# Mutating a nanobody against thioredoxin

The target is thioredoxin from Gammaproteobacteria: MMKQLTSADSLDELLSQHKFSLLYFTASWCGPCKSMSPVVEGLSGMMNGRFNTIKVDVDQVPTSAADYGIRSVPTLMLVKNGEIIDQRVGGVPPQQLMQWLEQLT

The starting nanobody, numbered sequentially along its chain, is: QVQLVESGGGSVQAGGSLRLSCAASGKTDSIFMQGWFRQAPGKEREGVAALLVSSGSTYYADSVKGRFTVSLDNAKNTVYLQMNSLKPEDTALYYCAALTSDPSGPSGYGSPTYWGQGTQVTVSA

The two are predicted to dock like this:
């Protein structure tokens, strides 16, 4: 399932615990995120064992967004063994998101 | 706009089998992925098994791999979970879920995830 990052968490530690991680950068003011967040959560649960998902609210944890150079939300980043291997900026249709995750994990 | 109804839960002794069913109705052609989640008392809900409607690809939690099989009967709009070699730790409320795709919906980018009411599975030692 999807973990929401807090300022008390170490993102580096969370990324080191899994071969694949999906970073989902979002914000409460993000219109497209309202539709996309339930899809990301559902896919994360249904593809259990393929990747770990971390939700990052850019207003609540702005240092993590800045460290990753996030300039807009929603943004998805796929991390393998601690390294970013791909990203998608902007809203992504559910079936494209599924295909992207299936191919890279 | 999609309704999901689970059935097939019950009590069984360890080593036994159960088959859960999830009948979908409504706008079922919008469903692109279906699966099963479970929640044991005091634990977080976890994904158990799922399938991608277009390809038939399946996904399983490590704890159930080799023991559980998810399948789809398109003619009946029904997804099954065959649970074999059941263990007491499989005891949980099992939920069916469906991910839908409707780019013309009110939100534009996504679509709702639909859930069933849940069906109880109890495995005694």
């Amino acid at each position: 399932m999807m973990k929401q990052l807090t300022s008390a968490d170490s993102l580096d530690e969370l990324l080191s615990q899994h071969k694949f991680s999906l970073l989902y950068f979002t914000a409460s003011w993000c219109g497209p995120c309202k539709s996309m967040s339930p899809v990301v959560e559902g896919l994360s649960g249904m593809m259990n064992g393929r990747f770990n998902t971390i939700k990052v609210d850019v207003d609540q944890v702005p240092t993590s967004a800045a460290d990753y150079g996030i300039r807009s939300v929603p943004t998805l980043m796929l991390v393998k063994n601690g390294e970013i291997i791909d990203q998608r900026v902007g809203g992504v249709p559910p079936q494209q998101l599924m295909q992207w995750l299936e191919q890279l994990t | 706009q999609v309704q999901l109804v689970e059935s097939g839960g019950g009590s069984v002794q360890a080593g036994g089998s159960l088959r859960l069913s999830c009948a979908a109705s409504g706008k079922t052609d919008s469903i692109f992925m279906q699966g099963w989640f479970r929640q044991a008392p005091g634990k977080e809900r976890e994904g158990v098994a799922a399938l991608l409607v277009s390809s038939g690809s399946t996904y399983y939690a490590d704890s159930v791999k080799g023991r559980f099989t998810v399948s789809l009967d398109n003619a009946k709009n029904t997804v099954y979970l065959q649970m074999n070699s059941l263990k007491p730790e499989d005891t949980a409320l099992y939920y069916c879920a469906a991910l839908t795709s409707d780019p013309s919906g009110p939100s534009g980018y996504g679509s709702p995830t639909y859930w069933g009411q849940g069906t109880q599975v109890t495995v005694s030692a």

All structures and binding changes here come from computed predictions of each variant's interface, not from measurements.

1. The first variant combines M33K in the binder's CDR1 with A97V in CDR3. M33 rests against the target's helical M46, which A97 only grazes. The pair is predicted to be very harmful, and no reliable binding mode emerges. A charge beside a hydrophobic methionine could be costly, as could valine's extra bulk, but the two effects cannot be separated.

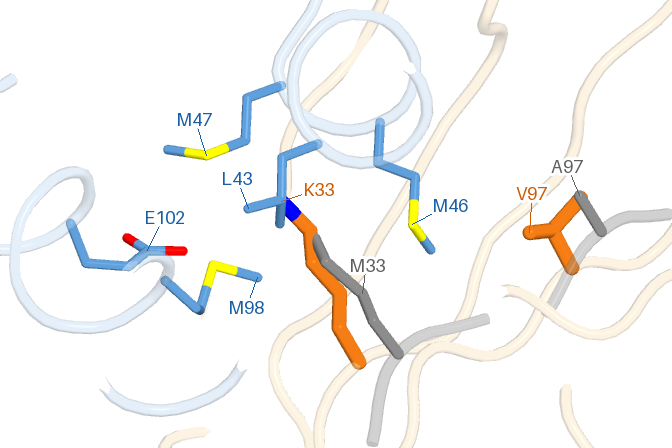
M33K and A97V near target L43, M46, M47 and M98, with old side chains in gray, new ones in orange and target residues in blue. The close-ups each come from a single predicted structure, whose polar contacts are dashed; a bond that most other predictions lack is treated as absent in the text.

2. Q34W enlarges a CDR1 residue that just brushes the target's M46. The mutation is predicted to be harmless but brings no gain, so it is not kept. Tryptophan makes the same marginal contact, suggesting that this side chain is poorly placed to reach the target.

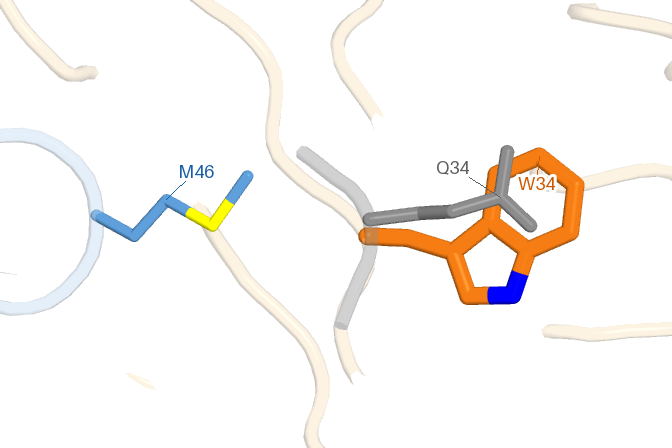
Q34W with target M46.

3. Y59L in CDR2 is paired with S101I in CDR3. Y59 lies against the target's M47 and R50 and hydrogen-bonds to E102, while S101 touches Q95. This variant underperforms badly in silico. The binder shifts, placing L59 against target M46, M47 and M98 and I101 against P38. The binder's F32 leaves P94, Q95 and M98 for V39. The new hydrophobic contacts apparently fail to repay the lost hydrogen bond and the displacement, though neither mutation can be blamed alone.

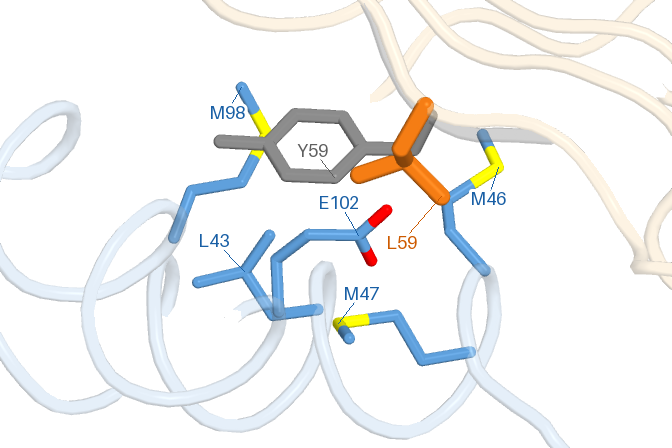
Y59L near target M46, M47, M98 and E102, with the old binder overlaid on the new pose.

4. Two CDR3 residues change together, L99T and Y109Q. L99 nestles against the target's helical G42, L43 and M46, and Y109 meets its P32 and G91. The prediction is strongly harmful, with no dependable placement of the binder. Both mutations trade nonpolar surface for a smaller, polar side chain, so either could be responsible.

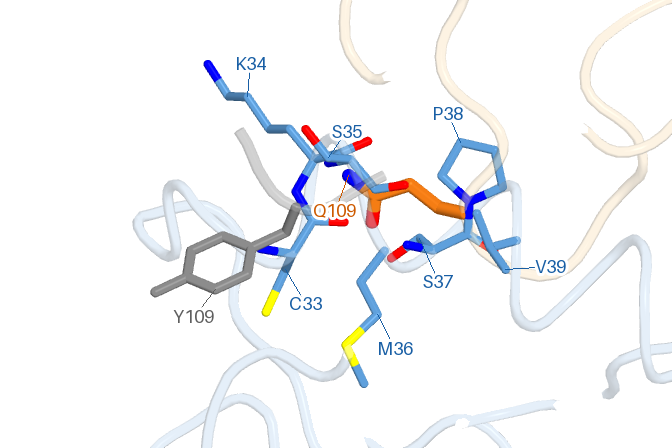
Y109Q near target K34, S35 and P38, with the variant overlaid on the earlier pose.

5. S111G removes a CDR3 side chain that skims the target's S35, V39 and P94. In silico, the variant is level with the best design so far and is set aside. Glycine has no lasting contact. The binder's Y109 picks up target P93 while F32 loses Q95, so the serine seems to contribute little overall.

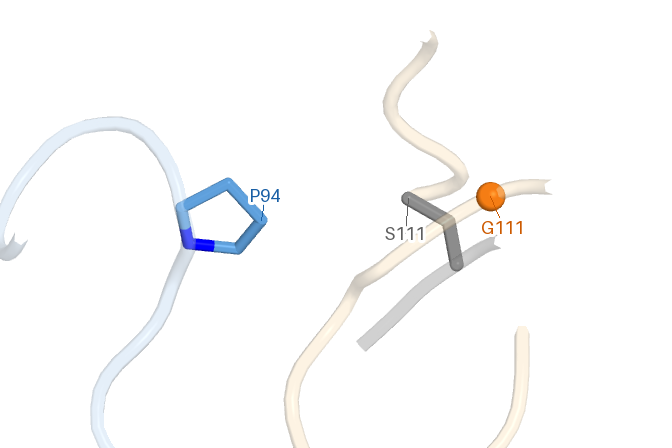
S111G with target P94.

6. G35Y puts an aromatic ring on a CDR1 glycine at the edge of contact with the target's M46. It is predicted to be severely harmful, and the complex has no convincing pose. Tyrosine probably needs more room than this spot offers.

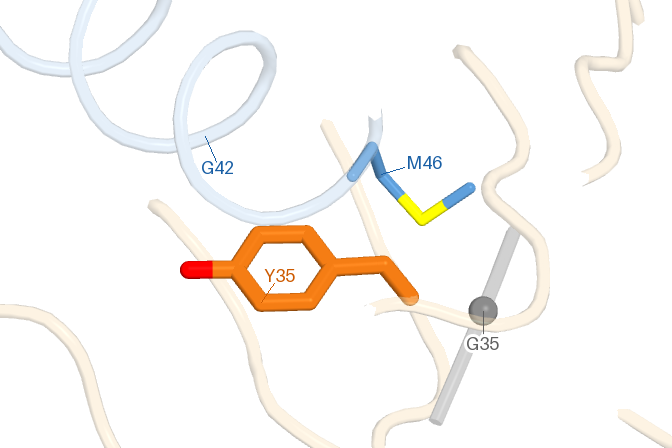
G35Y with target G42 and M46.

7. M33Q replaces the CDR1 methionine lying on the target's M46 with an amide of similar length. The variant falls far behind in silico and yields no reliable complex. Since glutamine is uncharged and lysine also fared badly here, albeit alongside A97V, the likely requirement is a nonpolar partner for M46.

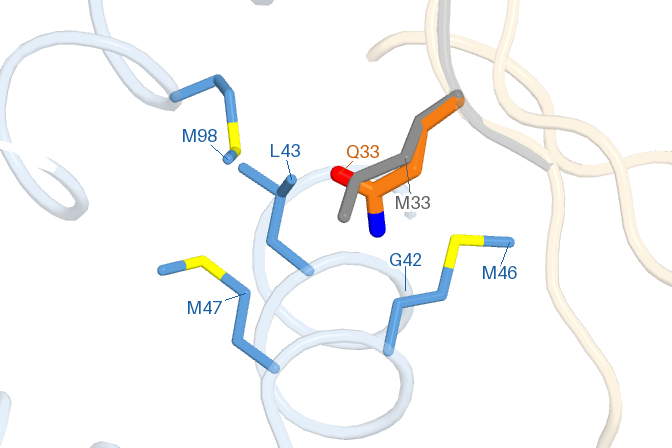
M33Q near target L43, M46, M47 and M98, with the variant overlaid on the earlier pose.

8. Y109Q now appears alone, removing the CDR3 ring that contacts the target's P32 and G91. It is predicted to be harmless, without improving anything, and is not retained. Glutamine only brushes target K34, so the ring looks dispensable. This points to L99T as the likely cause of the loss in variant 4, although the two mutations might have interacted.

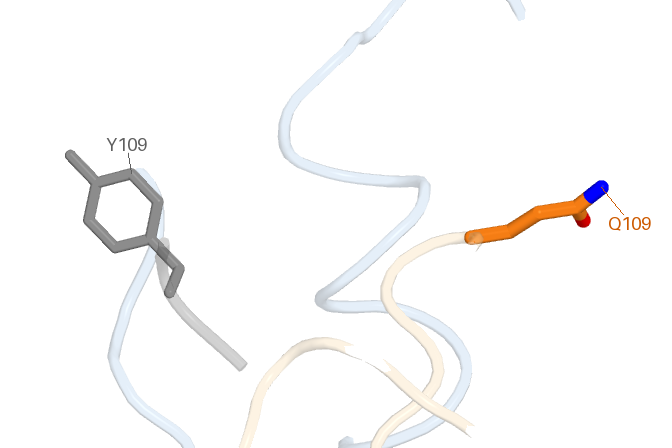
Y109Q, with the old binder overlaid on the new pose and no target residue close enough to draw.

9. L52I rearranges a CDR2 side chain that sits on the target's helical M98. The variant outperforms the starting design in silico and becomes the best design so far. Isoleucine keeps M98 and also packs against E102. Its size and hydrophobicity match leucine's, so branching closer to the backbone probably gives a better fit along this helix.

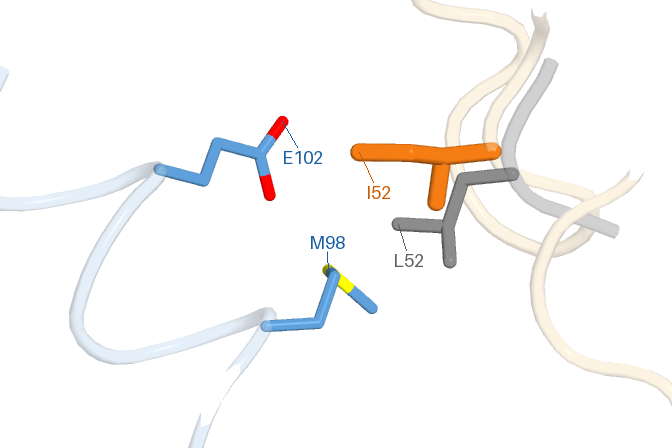
L52I with target M98 and E102.

10. On the I52 background, G35S adds a small polar side chain to the CDR1 glycine that grazes the target's M46. The mutation is predicted to be very harmful, leaving the binder without a trustworthy pose. With serine and tyrosine both disfavored, the position may have no space for a side chain, or may need a backbone shape that glycine adopts most easily.

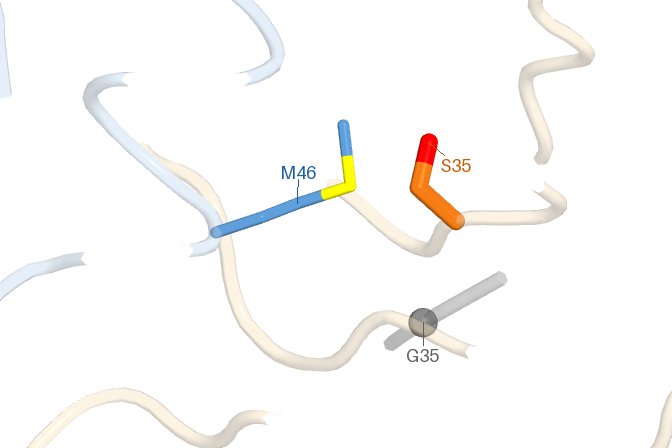
G35S with target M46.

11. M33Q returns, this time with I52 present, again altering the binder's contact with target M46. It underperforms by a wide margin in silico, and once more no reliable binding mode is found. The gain in CDR2 does not appear to relax the need for a hydrophobic residue here.

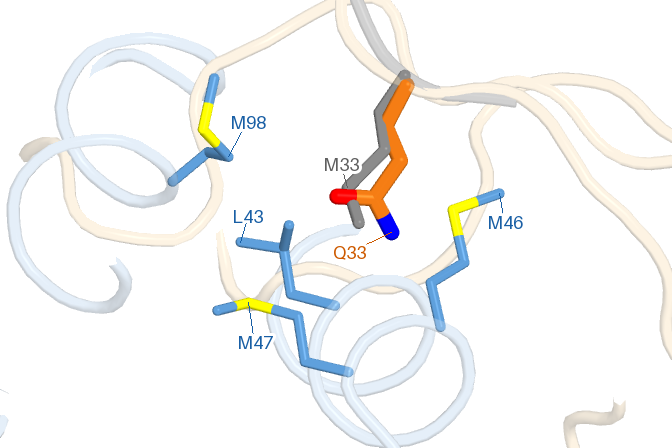
M33Q near target L43, M46, M47 and M98, with the variant overlaid on the earlier pose.

12. I52F swaps the CDR2 isoleucine touching the target's M98 and E102 for an aromatic residue. The predicted effect is large and harmful, so I52 stays. Phenylalanine touches the same two residues, and the contacts alone do not explain the drop. A broad, flat ring may fit this surface less well than either leucine or isoleucine.

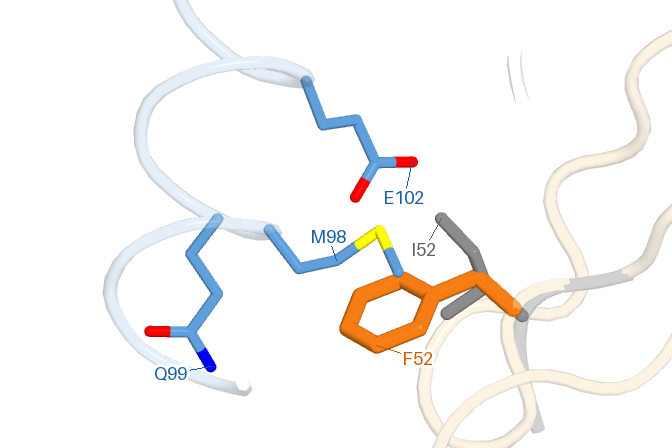
I52F with target M98, Q99 and E102.

13. Y59N in CDR2 comes with Y109F in CDR3. In the best design so far, Y59 leans on the target's M47 and R50 and hydrogen-bonds to R50, while Y109 only skims S35 and G91. Together the mutations are predicted to be helpful, and both are carried forward. N59 keeps the packing and forms hydrogen bonds to the backbone of target M46 and N48, where a helix gives way to a loop. F109 settles against target S35, and the binder's P112 loses V39. A short amide suits exposed backbone groups, which could explain the gain, but neither mutation is tested alone.

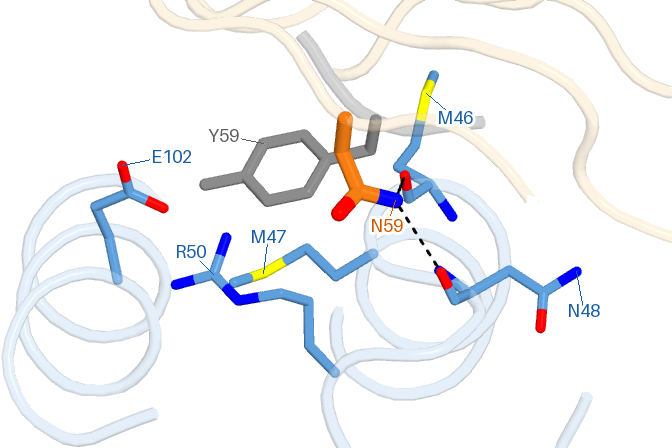
Y59N with target M46, M47, N48, R50 and E102.

14. S111A takes the hydroxyl off a CDR3 serine that now rests on the target's P94. The variant neither outperforms nor underperforms in silico, and serine remains. Alanine makes only faint contact with target V39 and P94. As with glycine earlier, the result suggests that the hydroxyl matters little.

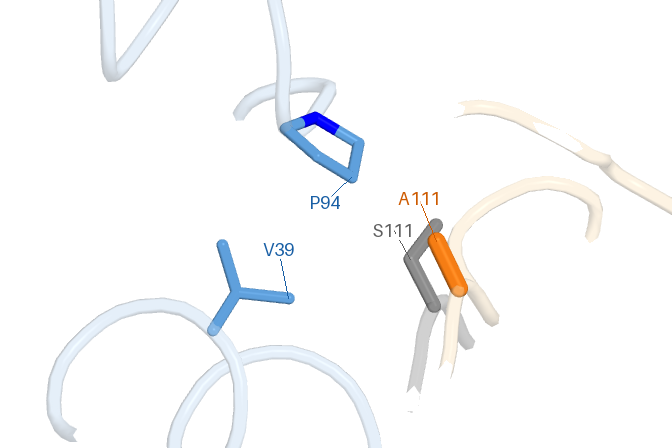
S111A with target V39 and P94.

15. F109E puts a negative charge in place of the CDR3 ring lying against the target's S35. This is predicted to be harmless, though no better, and is not adopted. Glutamate finds no steady partner, while the binder's P112 regains target V39. Such tolerance hints that N59 supplied more of the gain in variant 13 than F109 did.

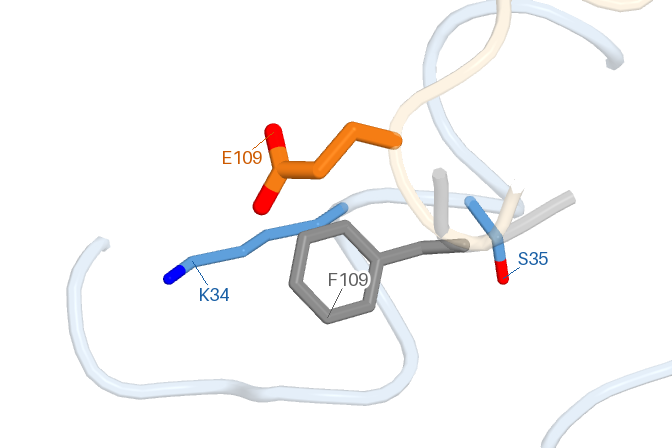
F109E with target K34 and S35.

16. T113L lengthens a CDR3 residue that hardly reaches the target's P38. The variant outperforms the best design so far in silico and takes its place. Leucine packs against P38 and G42, one helical turn apart, and the binder's P112 recovers V39. Meanwhile N59 loses target R50 and L99 loses G42. Glycine leaves an open patch on a helix, and the longer nonpolar side chain probably helps by covering it.

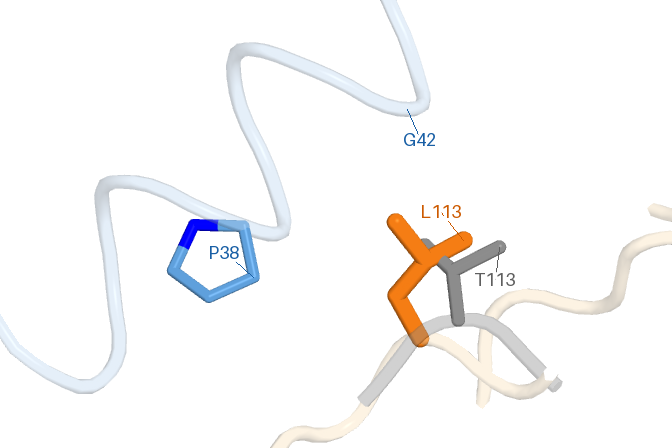
T113L with target P38 and G42.

17. A50V adds two methyl groups to a CDR2 alanine in contact with the target's M46. The mutation is predicted to be highly harmful and is dropped. Valine still touches M46, but the binder shifts. Its G47 loses a backbone hydrogen bond to target N48, and N59 loses both its bond to the M46 backbone and its packing on M47. The binder's M33 gains M47 and M98, and L99 regains G42, apparently without compensating. The extra bulk probably pushes the hydrogen-bonding partners apart.

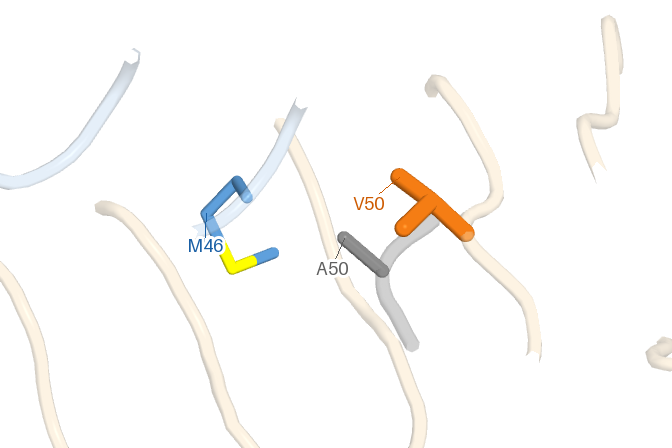
A50V with target M46.

18. G110D introduces a charge at a CDR3 glycine with no persistent target contact. The prediction is neutral, so glycine is retained. Aspartate also stays clear of the target, which likely explains why this glycine can be replaced when G35, beside target M46, cannot.

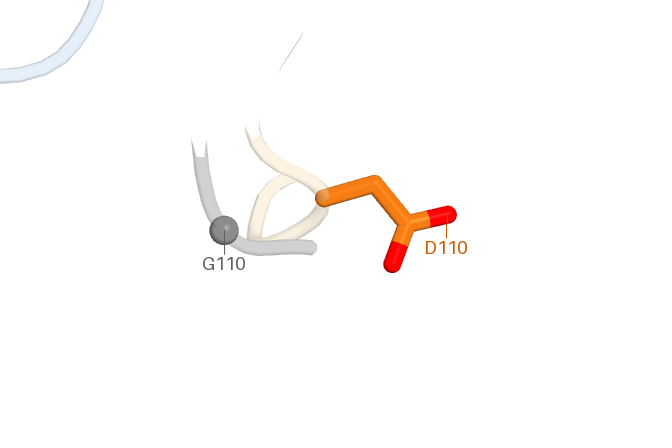
G110D, with no target residue close enough to draw.

19. S107D changes a CDR3 serine that hydrogen-bonded to the target's S35 in the starting design but no longer has a steady partner. It is predicted to be harmless, with no advantage, and is left out. Aspartate forms no lasting contact either, consistent with this stretch of the loop lying outside the main interface.

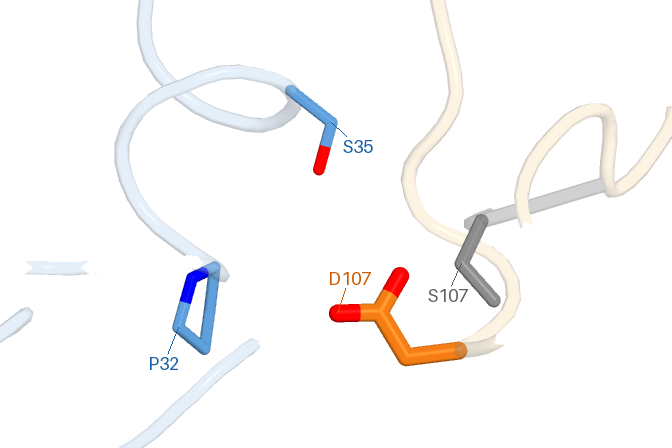
S107D with target P32 and S35.

The best design overall is variant 16, carrying L52I, Y59N, Y109F and T113L. It far outperforms the starting nanobody in silico, and its interface is predicted with confidence.

Its sequence is: QVQLVESGGGSVQAGGSLRLSCAASGKTDSIFMQGWFRQAPGKEREGVAALIVSSGSTNYADSVKGRFTVSLDNAKNTVYLQMNSLKPEDTALYYCAALTSDPSGPSGFGSPLYWGQGTQVTVSA

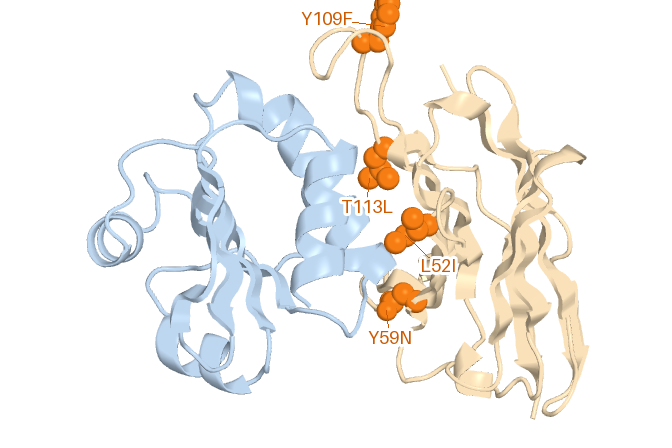
The final complex, with the target in pale blue, the binder in pale orange and side chains that differ from the start as orange spheres.

The predictions favor a close-fitting hydrophobic surface around the target's M46. The binder provides it with M33, framework F37, A50 and L99, the last also reaching target V39 and L43. Positions 33 and probably 99 need to stay nonpolar, while position 50 does best small and position 35 as glycine.

Around this center, the modelled interface favors a branched aliphatic I52 against target M98 and E102, and L113 over P38 and G42. The binder's F32 covers target P94, Q95 and M98, and P112 meets V39 and P94, though neither is mutated here. Polar contacts complete the site: N59 bonds to the backbone of target M46 and N48, the binder's G47 backbone to N48, and S57 to E102.

The changes to avoid, according to the predictions, are polar replacements in the hydrophobic patch, added bulk at binder positions 35 and 50, and an aromatic ring at 52. Binder positions 34, 107, 109, 110 and 111 tolerate the substitutions tried, but show no clear predicted benefit of their own.